# Nanobody edits against amoebiasin-1

The target is a putative amoebiasin-1 from Entamoeba invadens.

Target sequence: MSLTEKNNGQTIQMTFGQKQKITLNGNPTTGYSWMVIESTGVTADIDYVQDPCEPGMCGVPGTYTITLTATQRGEGQIVLAYKRAWETKAPASKFSLKLSIL

Starting nanobody, numbered sequentially along the chain: QVQLQESGGGLVQAGGSLRLSCAASGSISSIDYRGWYRQAPGKQRELVAVIGRYVTFYADSVKGRFTISRDNAKNTVYLQMDSLRPEDTAVYYCNAISPRYIPKEYWGQGTQVTVSS

Modelled complex:
């Protein structure tokens, strides 16, 4: 089951080696993308899939899929930021989870 | 590790053109953004251009004159610099950003561009 924006700030239970998907919206044609700014006890892989569009009408919002893999038992964390990766400004949005990894 | 190697700098007269190249090697599959920065003597390094899968960004000072592009088969990005001005004189650095795991930035050694009046 994929987590979404509604799960922001929640504590999630995982088992060692478990994969967990997070689905977040975004539009990388604006220069903004979801990126990891903190990760403890998990690794993350981020992929982006643009929603289907007609030729010549691309540039619409799409979906980032963040796949967490639990790598260390105990308390963990993931913090994602929606920002331009080349800028040092505060991000436009954040998404975080606290993790209890068994 | 990612290694970046710039080439193509040199001396050119105002109004002329140069094309910079930045070849990447190593663990490049996690690189999402490639860019060019420049630093003139006595000034802070400034962003020139960035290219990603879905976005291209230019500093206002170079819009319409510079074009960033990439050749994914060669793992190389280019900066085509047209209508060069003396104020474009700087060391140009290429950059790569891997944001997906633990964010990392990688930098080239720089290549000198000198634009004479």
């Amino acid at each position: 089951m994929s987590l979404t924006e509604k799960n922001n700030g929640q504590t999630i239970q995982m088992t060692f080696g478990q994969k967990q998907k997070i689905t977040l919206n975004g539009n990388p044609t604006t220069g903004y993308s979801w990126m990891v700014i903190e990760s403890t006890g998990v690794t993350a892989d981020i992929d982006y899939v643009q929603d289907p569009c007609e030729p010549g009408m691309c540039g619409v919002p799409g979906t980032y899929t963040i796949t967490l893999t639990a790598t260390q038992r105990g308390e963990g964390q993931i913090v994602l930021a929606y920002k331009r990766a080349w800028e040092t400004k505060a991000p436009a949005s954040k998404f975080s989870l606290k993790l209890s990894i068994l | 590790q990612v290694q970046l190697q710039e080439s193509g700098g040199g001396l050119v007269q105002a109004g002329g053109s140069l094309r910079l190249s930045c070849a990447a090697s190593g663990s490049i599959s996690s690189i999402d953004y490639r860019g060019w920065y420049r630093q003139a003597p006595g000034k802070q390094r400034e962003l020139v251009a960035v290219i990603g899968r879905y976005v291209t960004f230019y500093a206002d000072s170079v819009k319409g004159r510079f074009t960033i592009s990439r050749d994914n088969a060669k793992n190389t990005v280019y900066l085509q610099m047209d209508s060069l001005r003396p104020e474009d004189t700087a060391v140009y650095y290429c950059n790569a950003i891997s944001p997906r795991y633990i964010p990392k930035e990688y930098w080239g050694q720089g290549t000198q561009v000198t634009v004479s009046s």

Every structure here, and every gain, loss or tie in binding, is computed rather than measured.

## V55K

Q: Would the binder be predicted to bind better or worse after V55K?

A: Far worse. Binder Val55, in CDR2, rests against Gly31 in a target loop. With lysine, no reliable pose emerges, so there are no new contacts to compare. A long, charged chain may fit poorly so close to the target's backbone. The starting design remains the current lead.

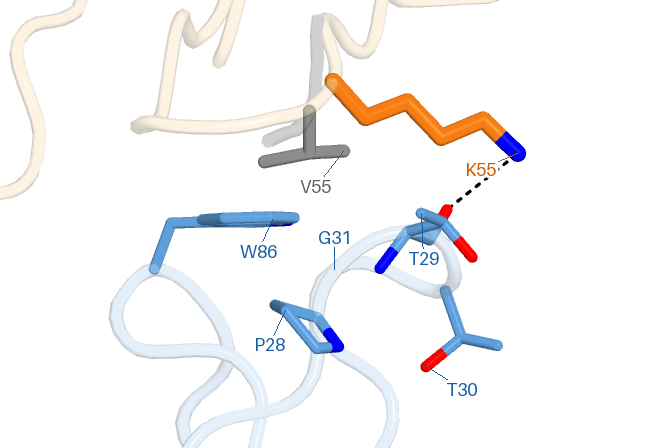
V55K near target Pro28, Thr29, Thr30, Gly31 and Trp86, with the old side chain gray, the new one orange and target residues blue. In every panel, a dashed line is a polar contact in that particular model; the text follows the consensus of the predictions, so the two can differ.

## R100F

Q: Is the R100F variant a stronger binder in the model?

A: No, it is predicted to be weaker. Binder Arg100, in CDR3, lies against Ile46 on a target strand. Phenylalanine finds no lasting contact, and neighboring binder Tyr101 loses its hydrogen bond and packing with target Asp45. An uncharged ring seems ill suited to this acidic stretch. Arg100 stays.

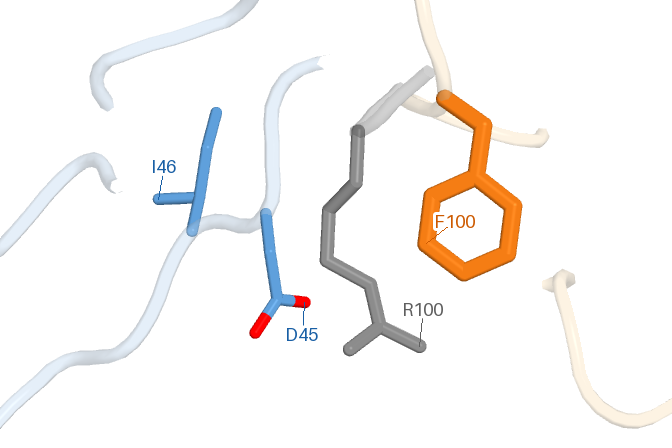
R100F beside target Asp45 and Ile46.

## I102L

Q: Is the I102L variant expected to hold the target more tightly?

A: Seemingly not; its predicted grip stays similar. At this CDR3 position, neither isoleucine nor leucine touches the target consistently, which probably explains why the swap matters little. The current lead keeps Ile102.

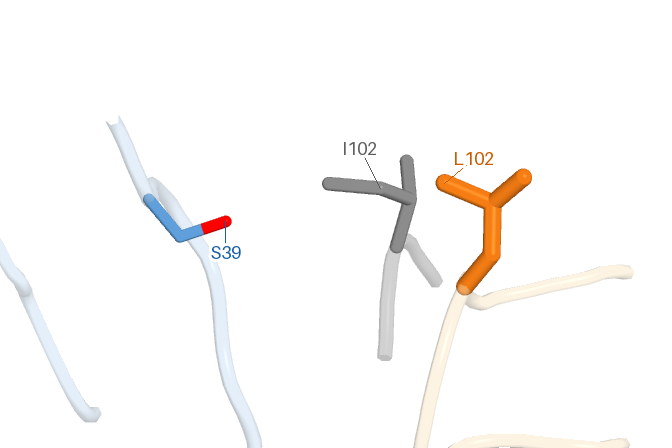
I102L with target Ser39.

## Y33V

Q: Would predicted binding be better or worse after Y33V?

A: Worse. Binder Tyr33, in CDR1, hydrogen-bonds to target Ser33 and packs against the loop residues Ala85 and Trp86. Valine has no hydroxyl for that bond and only grazes the loop, while binder Tyr101 stops packing against target Asp45. Valine appears too short to do tyrosine's work, and the edit is dropped.

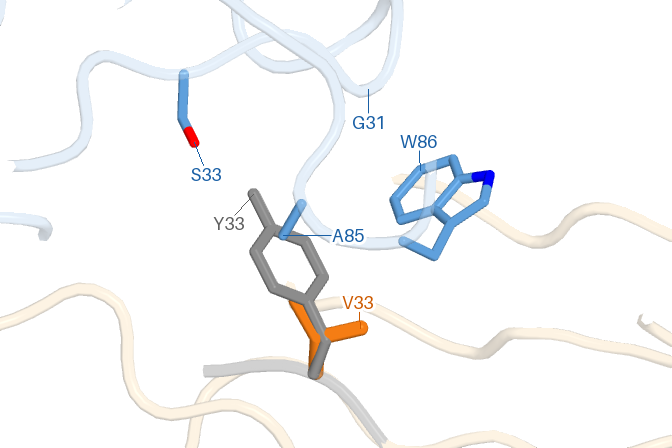
Y33V among target Gly31, Ser33, Ala85 and Trp86.

## Y33R

Q: Is the Y33R variant predicted to be a stronger binder?

A: No, far weaker. Tyrosine's contacts with target Ser33, Ala85 and Trp86 give way to a complex that cannot be modelled with confidence. Arginine is long and can donate hydrogen bonds, but its charge is probably unwelcome on this largely nonpolar patch. Tyr33 stays.

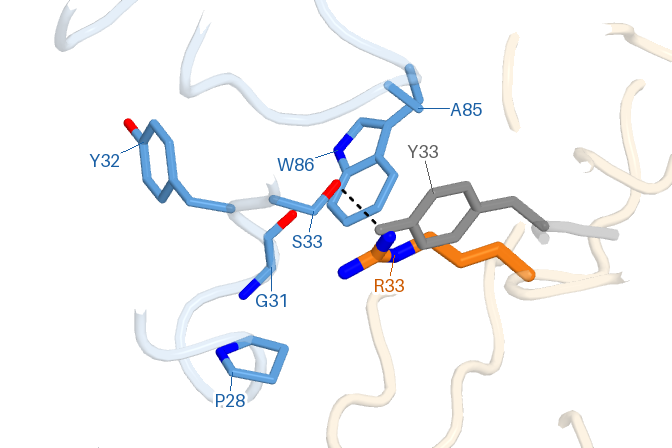
Y33R with target residues including Ser33, Ala85 and Trp86.

## P99F

Q: Does the modelled P99F variant hold on to the target more tightly?

A: Seemingly yes, its predicted grip tightens. Binder Pro99, in CDR3, packs against target Met35 and makes a backbone hydrogen bond with Val36. Phenylalanine gives up that bond but spreads across target Ser33, Met35 and Ala85, plausibly burying more nonpolar surface.

Other contacts shift too. Binder Arg100 trades packing on target Ile46 for a salt bridge with Asp45, binder Tyr33 hydrogen-bonds to the backbone of target Gly31, and framework Leu47 meets target Trp86. Binder Ile97 loses its contact with Trp86, and binder Tyr101 its hydrogen bond to Asp45. This variant becomes the current lead.

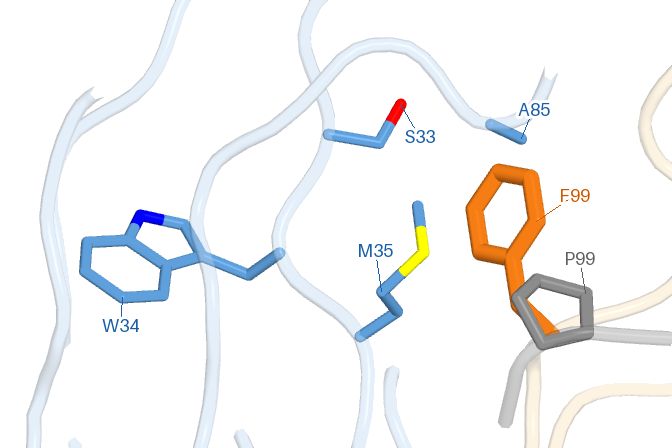
P99F beside target Ser33, Trp34, Met35 and Ala85.

## P103Y

Q: Would the binder be expected to bind better or worse after P103Y?

A: Worse, apparently. Binder Pro103, in CDR3, sits against target Val36. Tyrosine instead packs on Met35 and forms a backbone hydrogen bond with Val36. These reasonable-looking contacts do not explain the decline; proline's rigidity may help shape the loop. Pro103 is retained.

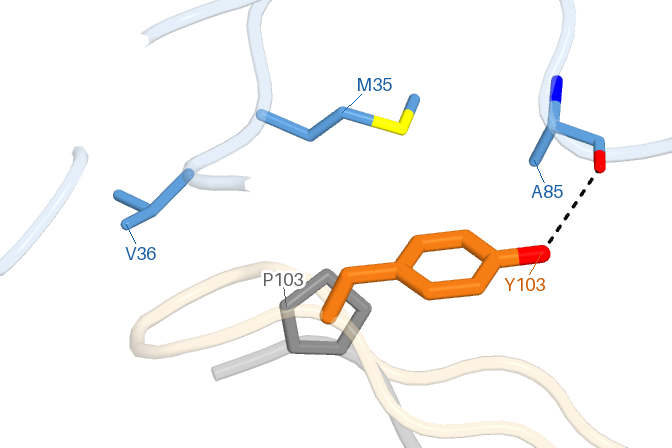
P103Y near target Met35, Val36 and Ala85.

## Y101F

Q: Is the Y101F variant a stronger binder by prediction?

A: No, it should bind about as well. Binder Tyr101, in CDR3, packs against target Asp45, and phenylalanine does the same. The hydrogen bond to Asp45 has been absent since P99F, so the hydroxyl seems dispensable. The current lead keeps tyrosine.

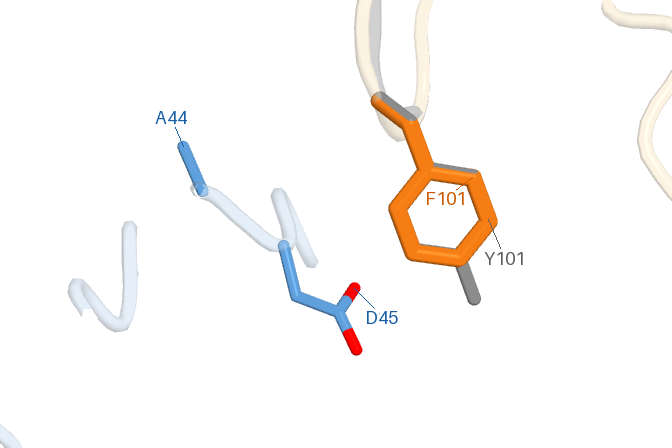
Y101F beside target Ala44 and Asp45.

## R100P

Q: Is the R100P variant predicted to grip the target more tightly?

A: Seemingly not; its modelled grip loosens greatly. Binder Arg100 now has a salt bridge with target Asp45 and a backbone hydrogen bond with Ile46. Proline has neither a charge nor a backbone NH, and makes no steady contact.

Binder Tyr101 moves from target Asp45 to Ser39 and Ala44, and binder Ile97 regains Trp86. Binder Tyr33 loses its bond to target Gly31, and binder Pro103 leaves Val36. The loop appears to have lost an anchor, and the edit is dropped.

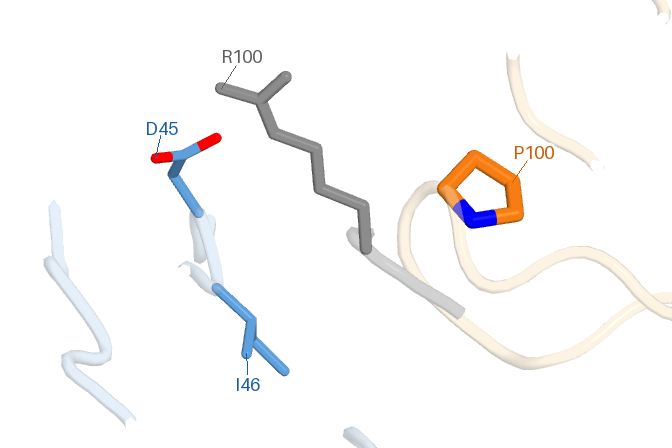
R100P beside target Asp45 and Ile46.

## R100K

Q: Would modelled binding be better or worse after R100K?

A: Better. Lysine keeps arginine's salt bridge with target Asp45 and backbone bond with Ile46. It adds a salt bridge with target Asp47 and a further hydrogen bond to the Ile46 backbone, although binder Tyr33 loses its bond to target Gly31. Lysine's compact charged tip probably fits between the aspartates more readily than arginine's broad one. R100K joins P99F in the current lead.

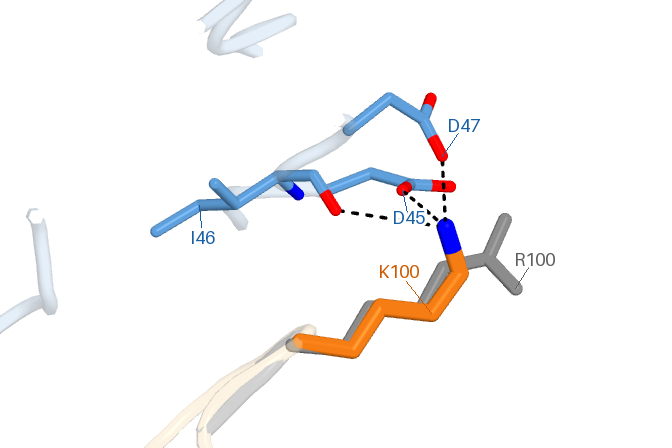
R100K with target Asp45, Ile46 and Asp47.

## Y54H

Q: Is the Y54H variant expected to be a stronger binder?

A: No, it is predicted to be weaker. Binder Tyr54, in CDR2, packs against target Pro28 and Thr29, in a helix, and Tyr48, on a strand. Histidine touches the same residues, so the contacts alone do not account for the loss. Its smaller, more polar ring may cover them less well. Tyr54 stays.

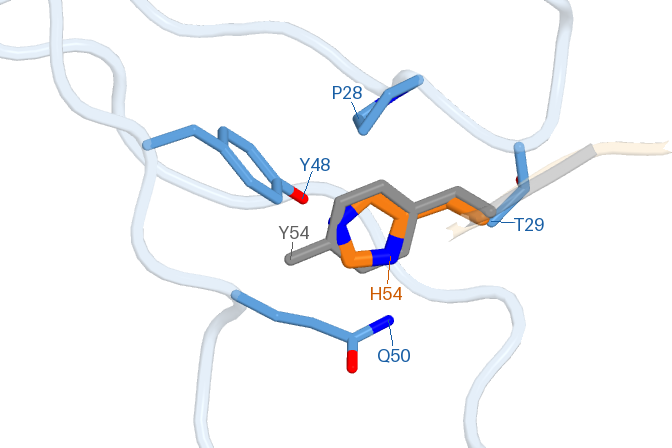
Y54H among target Pro28, Thr29, Tyr48 and Gln50.

## F99I

Q: Does the F99I variant hold on more tightly in the model?

A: Seemingly yes, its predicted hold is firmer. Binder Phe99 touches target Ser33, Met35 and Ala85, whereas isoleucine touches only Met35. The narrower reach does not explain the gain. Isoleucine may fit more snugly, and its branched side chain tends to favor an extended backbone, which could suit a loop lying along target strands. The current lead now carries Ile99 and Lys100.

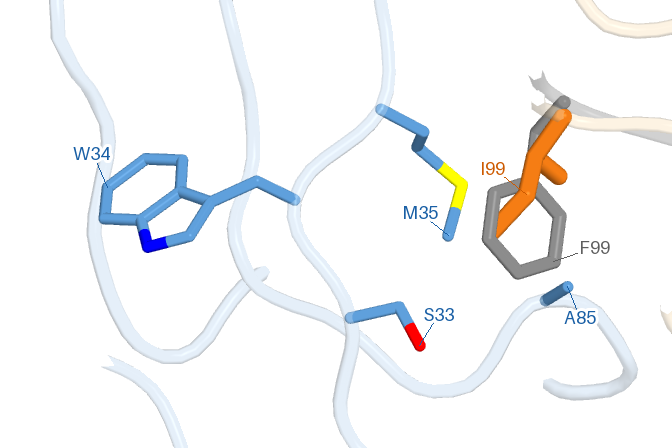
F99I beside target Ser33, Trp34, Met35 and Ala85.

## I99S

Q: Would the binder be predicted to bind better or worse after I99S?

A: Far worse. Like isoleucine, serine touches target Met35, but binder Leu47 loses its packing on target Trp86. A small polar side chain probably buries much less of the methionine's nonpolar surface, even while remaining in contact. Ile99 is kept.

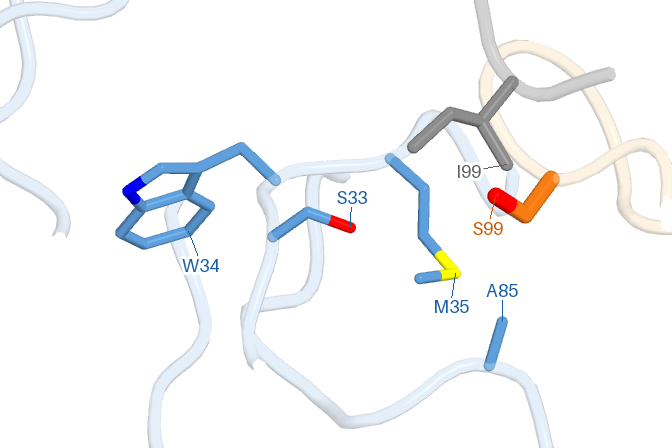
I99S near target Ser33, Trp34, Met35 and Ala85.

## I97V

Q: Is the I97V variant a stronger binder in the model?

A: No, predicted binding is about the same. In the current lead, CDR3 residue Ile97 packs against both target Ala85 and Trp86. Valine merely brushes Ala85. Isoleucine's extra reach seems to count for little when a branched, nonpolar side chain remains. Ile97 stays.

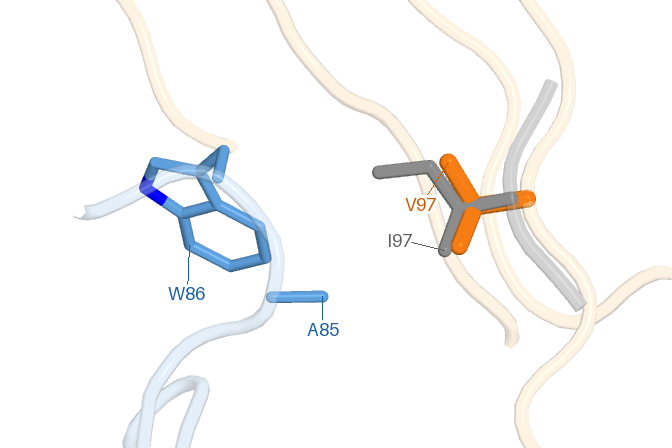
I97V beside target Ala85 and Trp86.

## F57N

Q: Is the F57N variant expected to hold the target more tightly?

A: Seemingly not; its predicted grip stays similar. Binder Phe57, in CDR2, packs against target Trp86, which the smaller, polar asparagine hardly reaches. This contact may be peripheral, since other binder residues also surround Trp86. The current lead is unchanged.

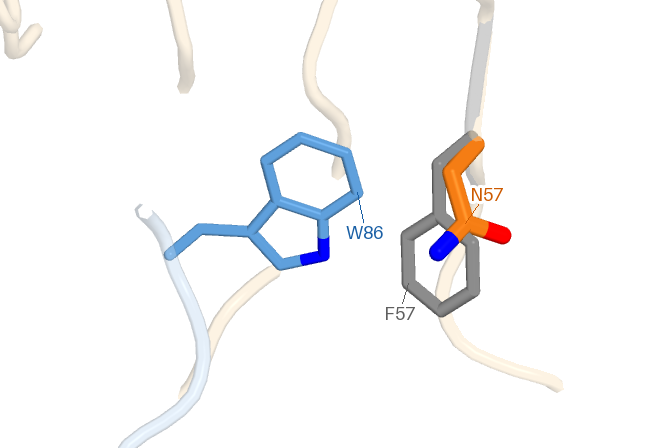
F57N with target Trp86.

## P103G

Q: Would computed binding be better or worse after P103G?

A: Far worse. Proline's contact with target Val36 disappears, and glycine offers no steady replacement. Binder Lys100 loses its backbone bond with target Ile46 and salt bridge with Asp47, and binder Tyr101 leaves Asp45. Binder Ile99 and Lys100 pack on target Ile46 instead, and Ile99 gains a backbone bond with Val36. As with P103Y, losing proline's rigidity may be the cost, here letting CDR3 slip. Pro103 stays.

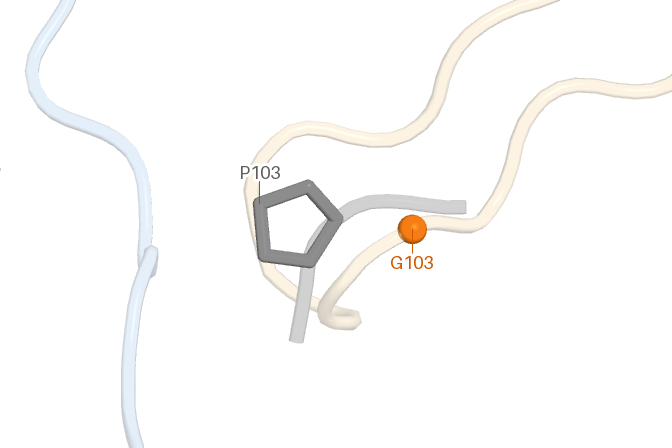
P103G, with the old binder overlaid on the new pose and no target residue near enough to draw.

## I97P

Q: Is the I97P variant predicted to be a stronger binder?

A: No, far weaker. Proline keeps isoleucine's contact with target Ala85 but not with Trp86. Binder Tyr101 gains a backbone bond with target Ala44, and binder Pro103 meets target Ile37. Valine also gives up Trp86 without a clear penalty, so the likelier cause is proline distorting the backbone at the base of CDR3. The edit is dropped.

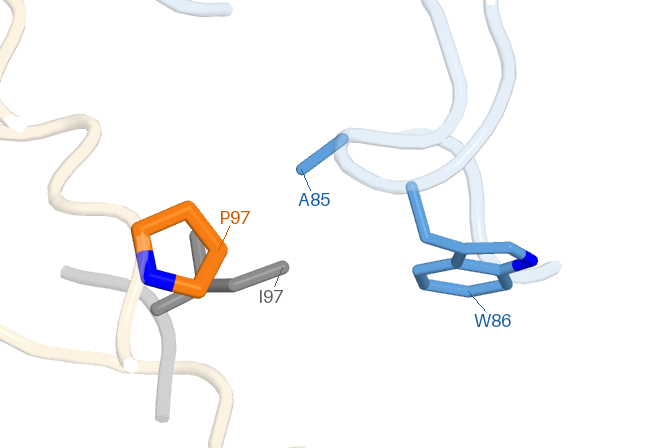
I97P beside target Ala85 and Trp86.

## V50Y

Q: Does the modelled V50Y variant hold on to the target more tightly?

A: Seemingly not; its predicted grip loosens sharply. Binder Val50, in CDR2, packs against target Trp86. Tyrosine does too, but binder Leu47 loses that contact, and binder Lys100 loses its salt bridge with target Asp45 and backbone bond with Ile46. Binder Tyr101 now hydrogen-bonds to target Ser39, while binder Ile102 touches Ile37 and Glu38. The bulky ring probably crowds Trp86 and shifts the whole binder. Val50 stays.

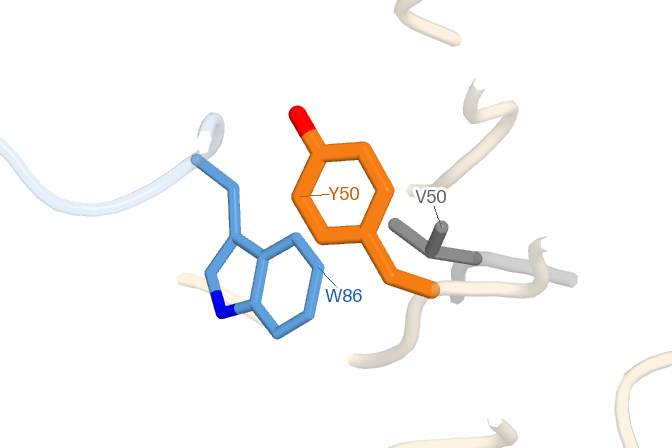
V50Y with target Trp86.

## F57H

Q: Would predicted binding be better or worse after F57H?

A: Neither, it should be similar. Histidine packs against target Trp86 as phenylalanine does. Together with F57N, this suggests that binder position 57 tolerates smaller, more polar side chains. The current lead keeps Phe57.

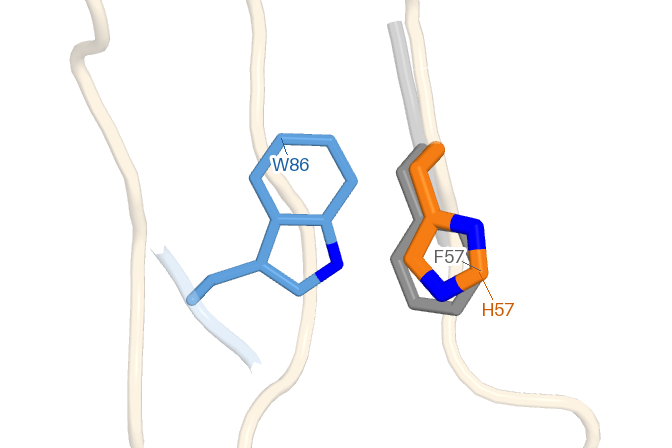
F57H beside target Trp86.

## P99I/R100K

The best design overall differs from the start by P99I/R100K, with Ile99 reached by way of phenylalanine. It is predicted to bind far better than the starting nanobody, and its interface is modelled with confidence.

Final sequence: QVQLQESGGGLVQAGGSLRLSCAASGSISSIDYRGWYRQAPGKQRELVAVIGRYVTFYADSVKGRFTISRDNAKNTVYLQMDSLRPEDTAVYYCNAISIKYIPKEYWGQGTQVTVSS

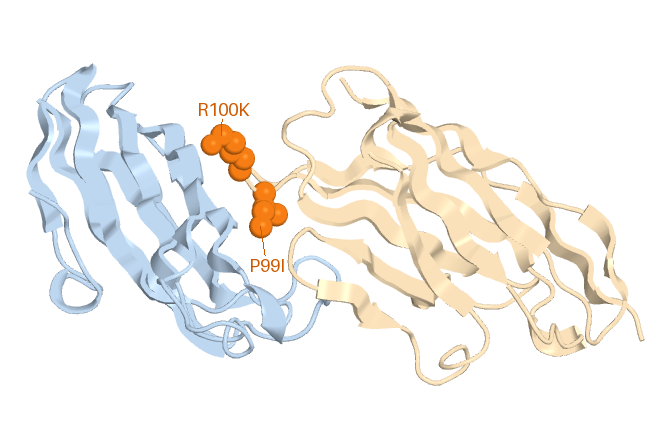
The whole final complex, with the target pale blue, the binder pale orange and the side chains that differ from the start as orange spheres.

## What this target wants from a binder

Along the target's strands, the predictions favor a nonpolar residue followed by a positive one in CDR3. Binder position 99 does best with isoleucine against target Met35, and position 100 with lysine, which bridges target Asp45 and Asp47 while pairing with the Ile46 backbone. Proline is preferred at binder position 103, against target Val36, probably for holding the loop in shape.

Around target Ala85 and Trp86, the predictions favor tyrosine at binder position 33, which also hydrogen-bonds to target Ser33, a compact valine at 50, and isoleucine or valine at 97. Nearby, they favor keeping binder Tyr54 against target Pro28, Thr29 and Tyr48, and binder Val55 against target Gly31. Binder positions 57, 101 and 102 tolerate the replacements tried.

The predictions argue most strongly against positive charge at binder positions 33 and 55, a bulky ring at 50, proline at 97 or 100, serine at 99 and glycine at 103.